Mutating a minibinder against a Kutzneria PH domain

The most distinctive residue of this site is a phenylalanine on a loop of the target, a PH (Pleckstrin Homology) domain-containing protein from Kutzneria. A 66-residue helical minibinder closes around its ring. All structures and effects described here come from computation, not experiment.

Target: MRGIHERLLTETLVPELAPGERLELLGQASVSTTSMREQIGIAVATAVLTGGMMAGTVAPSTIYLALTDHRLLLVQPGVTLRRSKVIASIPRRLIMLSGLKRGPLKVRFKLAVDGEPLVINVAFIFAKADGMRFAEALAG

Starting binder: HSFLSFKERVFPALQAFIAKNPELRSKSAKEISDAFIDALNSDGDEDPALTAEVRGDLKEFEPYYQ

Co-folded model of the target and the binder:
Amino acid sequence: MRGIHERLLTETLVPELAPGERLELLGQASVSTTSMREQIGIAVATAVLTGGMMAGTVAPSTIYLALTDHRLLLVQPGVTLRRSKVIASIPRRLIMLSGLKRGPLKVRFKLAVDGEPLVINVAFIFAKADGMRFAEALAG
Amino acid sequence: HSFLSFKERVFPALQAFIAKNPELRSKSAKEISDAFIDALNSDGDEDPALTAEVRGDLKEFEPYYQ
């Protein structure tokens, strides 16, 4: 049941939110990253996203995405929803969406982060409605 | 358990895919699986690891469509 899982993840994320910050979207995506050898700024926690590498492309892994009115949170799934951890926090105004593709079973796009040598490749597989909601929110 | 597993998403997605492609109901399990995988990869960006995982999941559900 999707509703109960969203509730539990929301409850886990509430302590990470600033006062008045509102959670707008939750989703589960396949995420990979392409990074340069340059240092990644403090706005993005990179070890999990980059697999410990400073440059190159990391193989896709399942990541929870939480979009608030201020930022995009990348959440590493835990053994239970309550053990999931925020591994990146990206101010929404710094995100530039590109490469939107709508297939019959998936929605994919790329997120660039202004000022960071990082591209986040996102695929919503078997979850096209969620993928389109995120893309529309992040594009605009 | 965690947020919906990949397997829990595959089975409902396959059922929805068959509903949108009703001609598949008269096809073999292999033909249905191949059509689903083709749809998964139809945008030209194939992911062999994902494809293999989905094929494994489809084999697990095959008895329900024969």
């Amino acid at each position: 049941m999707r509703g109960i899982h969203e509730r539990l993840l929301t409850e886990t994320l509430v302590p990470e939110l600033a006062p008045g910050e509102r959670l707008e979207l939750l989703g589960q995506a396949s995420v990979s990253t392409t990074s340069m050898r340059e240092q990644i700024g403090i706005a993005v926690a990179t070890a999990v996203l980059t697999g410990g590498m400073m440059a190159g492309t990391v193989a896709p892994s399942t990541i929870y995405l939480a979009l608030t009115d201020h930022r995009l949170l990348l959440v590493q799934p835990g053994v239970t929803l309550r053990r999931s951890k925020v591994i990146a926090s990206i101010p929404r105004r710094l995100i530039m969406l590109s490469g939107l593709k709508r297939g019959p079973l998936k929605v994919r796009f790329k997120l660039a982060v202004d000022g960071e040598p990082l591209v986040i490749n996102v695929a919503f597989i078997f979850a096209k409605a969620d993928g389109m909601r995120f893309a529309e929110a992040l594009a605009g | 358990h965690s947020f919906l597993s990949f397997k829990e998403r595959v089975f409902p997605a396959l059922q929805a895919f068959i509903a949108k492609n009703p001609e598949l109901r008269s096809k073999s399990a292999k033909e249905i699986s191949d059509a689903f995988i083709d749809a998964l990869n139809s945008d030209g960006d194939e992911d062999p690891a994902l494809t293999a995982e989905v094929r494994g999941d489809l084999k697990e559900f095959e008895p329900y469509y024969q």

That phenylalanine is target F126, flanked by I125 and L105. Nearby lie the basic K106 and R108, while binder F3 occupies a separate pocket between a target helix and strands. Each variant is built on the current lead and compared with it.

1. L4G, V10A and Y65F alter an N-terminal loop residue that grazes target Q28, a helix 1 residue against F126, and a helix 4 residue off the interface. Predicted binding is improved, and this becomes the current lead. A10 still meets F126, G4 makes a backbone hydrogen bond to Q28, and binder S2 gains contacts with Q28 and F124. Glycine may let the loop settle closer, though no mutation is tested alone.

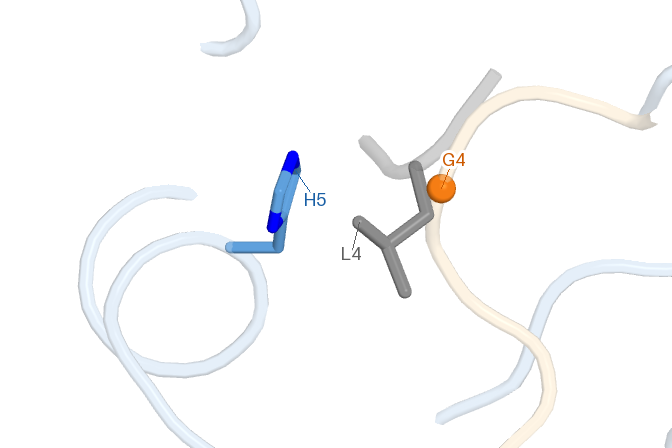
L4G near target H5, with the old side chain gray, the new one orange and target residues blue. Throughout, dashed lines are the polar contacts of just the one model drawn; the text counts only contacts that most of the models share.

2. S2E replaces a serine hydrogen-bonded to target Q28 and D130, and D43A removes a loop aspartate paired with K106 and R108. The predicted effect is strongly negative, and the complex cannot be modelled reliably. A longer, acidic side chain may fit poorly beside D130, but the two mutations cannot be separated.

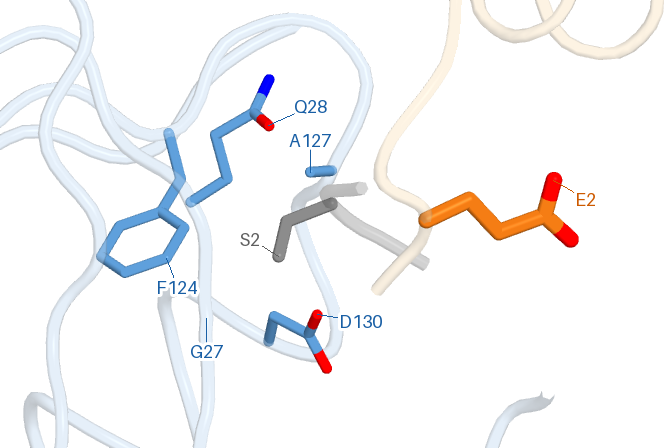
S2E overlaid on the earlier pose, near target Q28, F124 and D130.

3. F3Y adds a hydroxyl to the ring lying among target H5, E6, L9, L26, G27, Q28 and Y64. With it come N41L, in helix 3 at the fringe of K106, and L50Q, in helix 4 against I125. The variant is far inferior by the score and has no dependable placement. Burying polar groups at positions 3 and 50 could be costly.

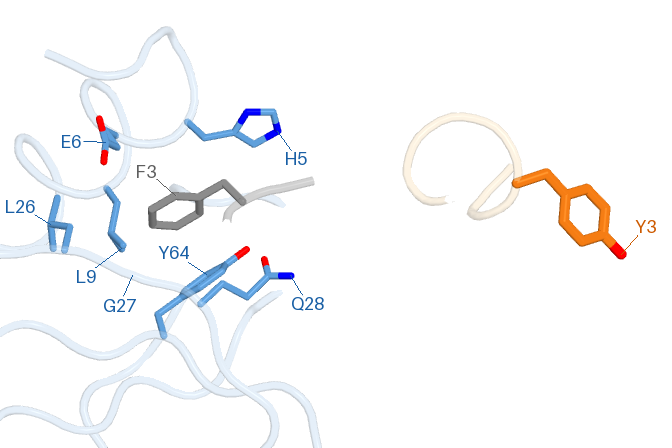
F3Y overlaid on the earlier pose, among target H5, L9, L26 and Y64.

4. R9N shortens a helix 1 arginine that lies along F126 and hydrogen-bonds to the I125 backbone. A39K and L50M change residues touching L105 and I125, respectively. Predicted binding is much weaker, with the docking left uncertain. Asparagine probably lacks arginine's reach, and lysine may crowd L105.

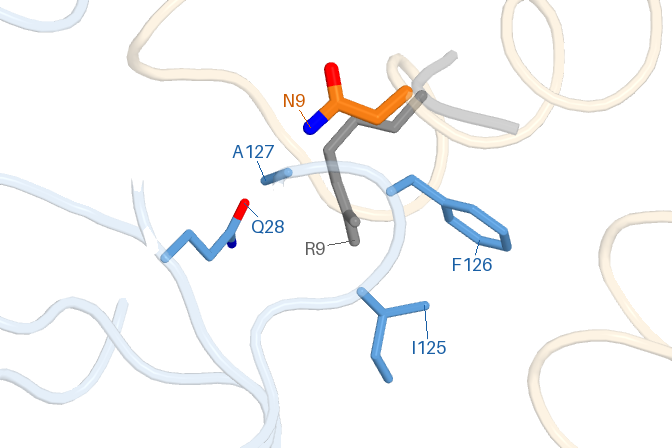
R9N beside target I125, F126 and A127.

5. F6L trims a helix 1 ring that touches I125 and F126, while R25K changes a helix 2 residue away from the target. The predicted effect is positive, and both mutations enter the current lead. L6 touches only F126, and binder S2 lets go of Q28 and F124 but keeps its hydrogen bond to D130. These losses do not explain the gain, although leucine may fit more easily around F126.

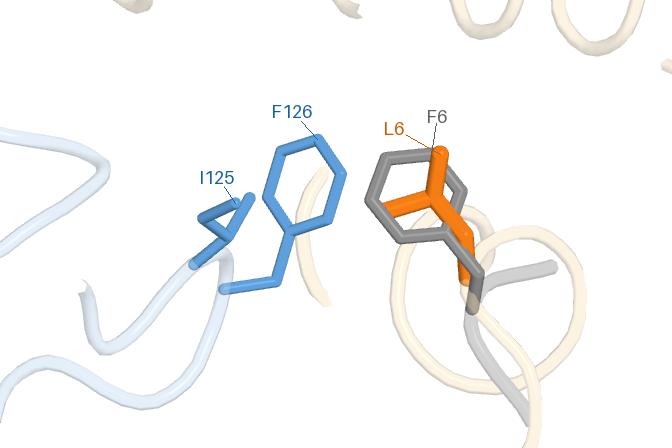
F6L beside target I125 and F126.

6. S2Q, F3W and A10W enlarge the serine bonded to D130, the ring in the pocket and the alanine against F126. Together they are predicted to be very harmful. Q2 trades D130 for T62. W3 reaches L81 and makes backbone hydrogen bonds to Q28 and Y64, W10 still meets F126, and binder A39 picks up P104. The added contacts bring no net benefit, perhaps because so much bulk strains the fit.

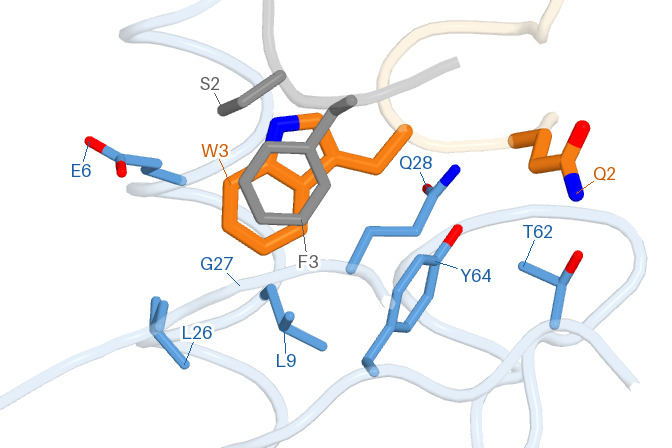
F3W and S2Q with target L9, L26, Q28, T62 and Y64.

7. E46V and K59A remove charges from a loop and from helix 4, where neither residue makes lasting contact with the target. Predicted binding is essentially unchanged, and the current lead stays. The replacements also stay off the interface, which probably explains the tolerance.

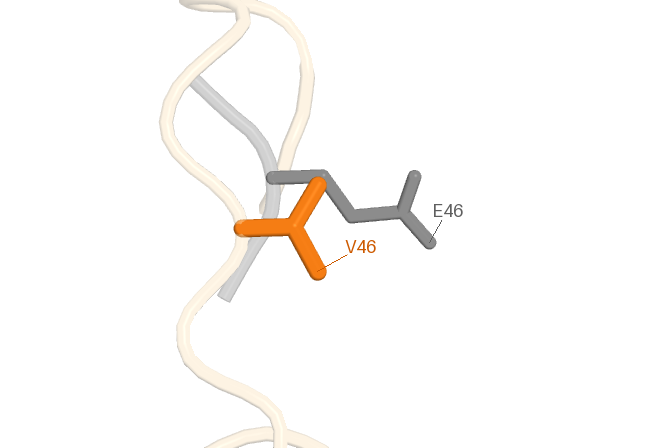
E46V, with no target residue close enough to draw.

8. F3L puts leucine in the pocket, and A13G removes a helix 1 methyl from beside F126. L40I alters a helix 3 leucine that touches L105 and F126 and whose backbone bonds to K106. Predicted binding is greatly reduced, and no trustworthy arrangement emerges. The changes look mild, but glycine and β-branched isoleucine both suit helices less well, and leucine may fit the pocket poorly.

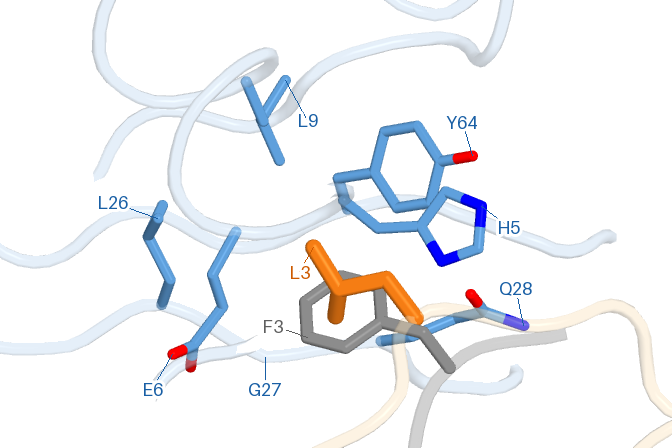
F3L among target H5, L9, L26 and Y64.

9. F36Y and L40R change two helix 3 residues that both rest against L105 and F126. By the score the variant is far inferior, and its position on the target is unresolved. A hydroxyl and a positive charge probably suit this nonpolar patch badly, especially with K106 next door.

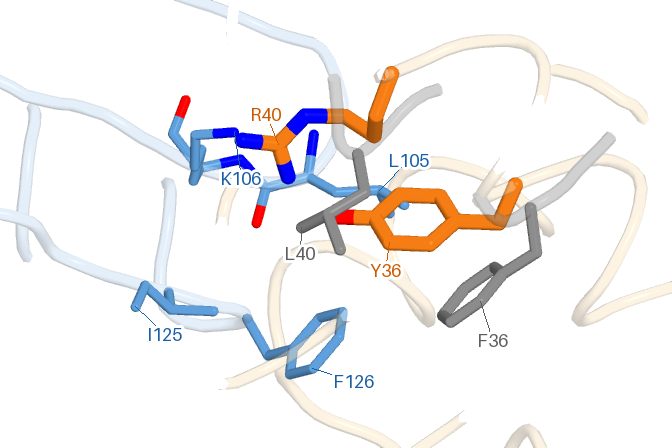
L40R and F36Y overlaid on the earlier pose, by target L105, K106 and F126.

10. R9L replaces the arginine bonded to the I125 backbone, and L40M the leucine against L105 and F126. Predicted binding is weaker. M40 keeps the leucine's contacts, and L9 of the binder still touches F126 but cannot make the hydrogen bond. That loss is the likeliest cause, though methionine may contribute.

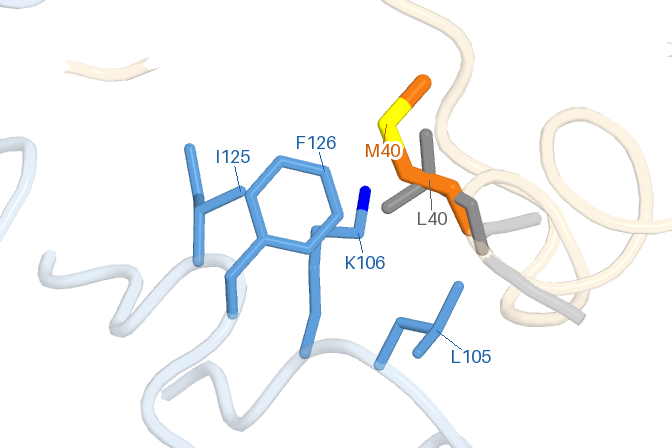
L40M with target L105, K106, I125 and F126.

11. S2R replaces the hydrogen-bond partner of D130, and L40D puts an acid in place of the leucine beside L105 and F126. The predicted effect is strongly negative, leaving no credible model of the complex. Each new charge has an opposite one nearby, but burying aspartate is probably expensive, and arginine may be too long for position 2.

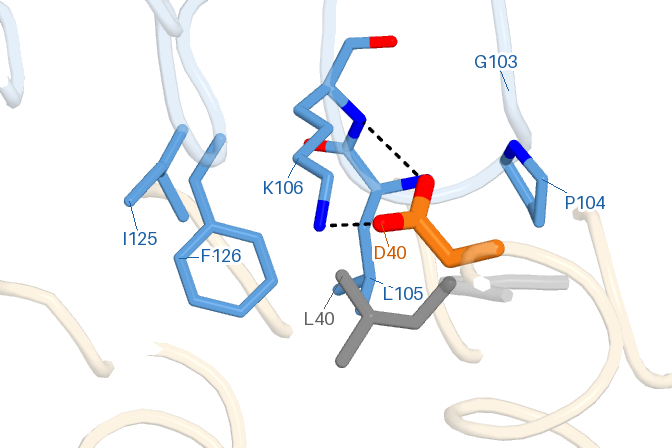
L40D near target P104, L105, K106 and F126.

12. F3L in the pocket and A13G beside F126 return, now with L6D, which replaces another neighbor of F126. The combination is predicted to be very harmful, and the binder cannot be placed with confidence. A carboxylate against the ring is a plausible cause, but the other two mutations also appeared in variant 8 and remain suspects.

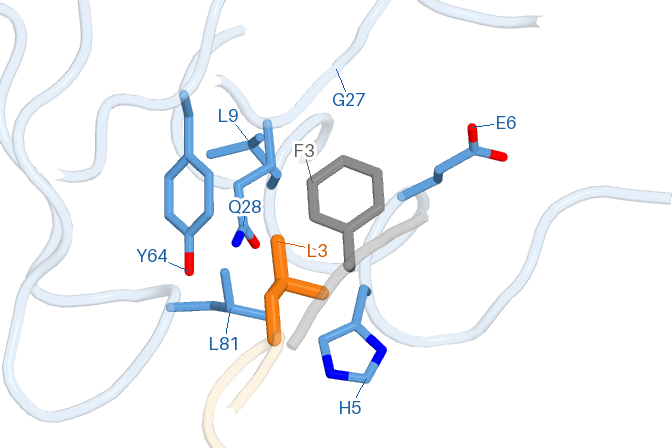
F3L overlaid on the earlier pose, among target H5, L9, Y64 and L81.

13. F3M exchanges the pocket ring for a flexible nonpolar chain, and D43V removes the aspartate paired with K106 and R108. The pair is predicted to be harmless, though with no clear gain the current lead stays. M3 touches only L26, G27 and Y64. V43 lies against G103 and K106, and binder D45 loses its salt bridge to R108. Neither the ring nor these salt bridges appear indispensable, perhaps because methionine adapts to the pocket and valine supplies nonpolar contact. This shifts suspicion in variant 2 toward S2E.

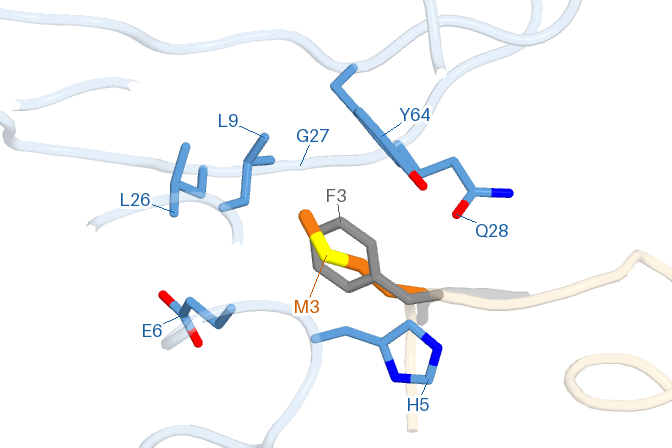
F3M among target L26, G27 and Y64.

14. H1N changes the terminal residue, which brushes F126, while F3Q and L6D make the pocket residue and a neighbor of F126 polar. Predicted binding is much weaker. The binder shifts, N1 and Q3 have no lasting target contacts, and D6 only skims F126. Glutamine is about the size of the tolerated methionine, suggesting that polarity matters, though L6D confounds the comparison.

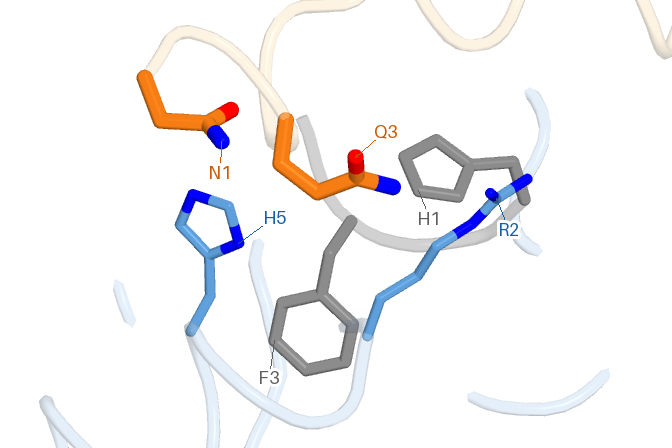
F3Q and H1N near target R2 and H5, with the old binder overlaid on the new pose.

15. A10S adds a hydroxyl beside F126, and D45N neutralizes the loop aspartate paired with R108. Predicted binding is about unchanged, so neither is carried forward. S10 still touches F126, and N45 stays against R108 without the salt bridge. As variant 13 suggested, that charge pair seems to add little.

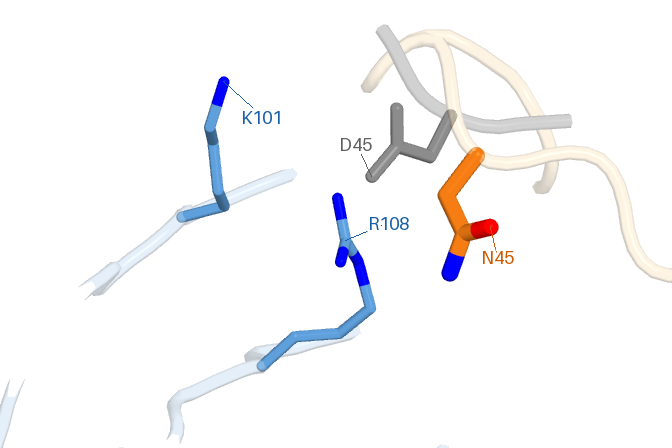
D45N near target K101 and R108.

16. F3N changes the pocket residue, D43G the partner of K106 and R108, and V54W a helix 4 valine touching F126. Predicted binding is sharply reduced, with no reliable docking. Asparagine is probably too polar for the pocket, and tryptophan may take space that F126 needs.

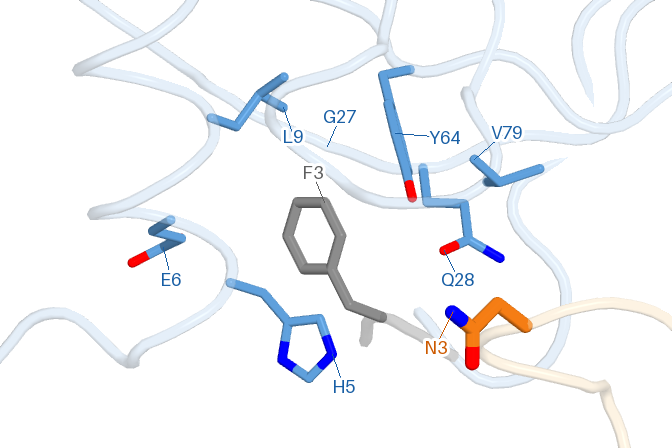
F3N overlaid on the earlier pose, among target H5, L9, Y64 and V79.

The best design is variant 5, carrying L4G, F6L, V10A, R25K and Y65F. It is far superior to the start by the score, and its interface is predicted with confidence.

Final binder: HSFGSLKERAFPALQAFIAKNPELKSKSAKEISDAFIDALNSDGDEDPALTAEVRGDLKEFEPYFQ

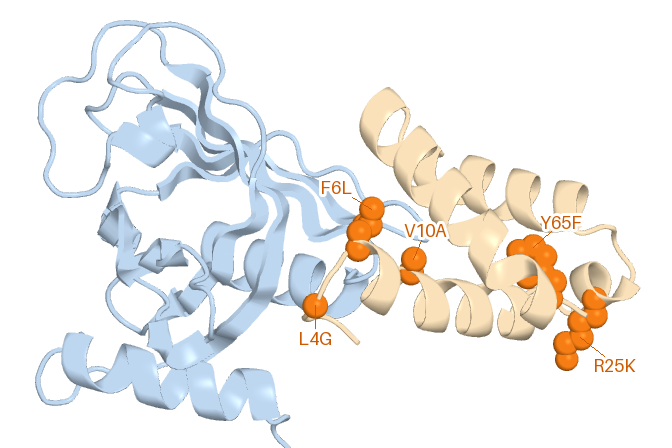
The final complex, with the target pale blue, the binder pale orange and side chains that differ from the start as orange spheres.

The predictions favor a close-fitting, mostly nonpolar cup around target F126, L105 and I125, built from binder L6, A13, F36, A39, L40, L50 and V54, with a small residue at position 10. They also favor R9 reaching the I125 backbone. In the N-terminal loop, the preferred arrangement is a small serine at position 2 for D130, phenylalanine or possibly methionine at 3 for the pocket by L26 and Y64, and glycine at 4 bonding to Q28. The salt bridges from D43 and D45 appear optional.

What to avoid is less certain, since every variant combines mutations. The predictions disfavor charges at positions 6 and 40, polar residues at 3, longer side chains at 2, glycine at 13, and tryptophan in the pocket or around F126.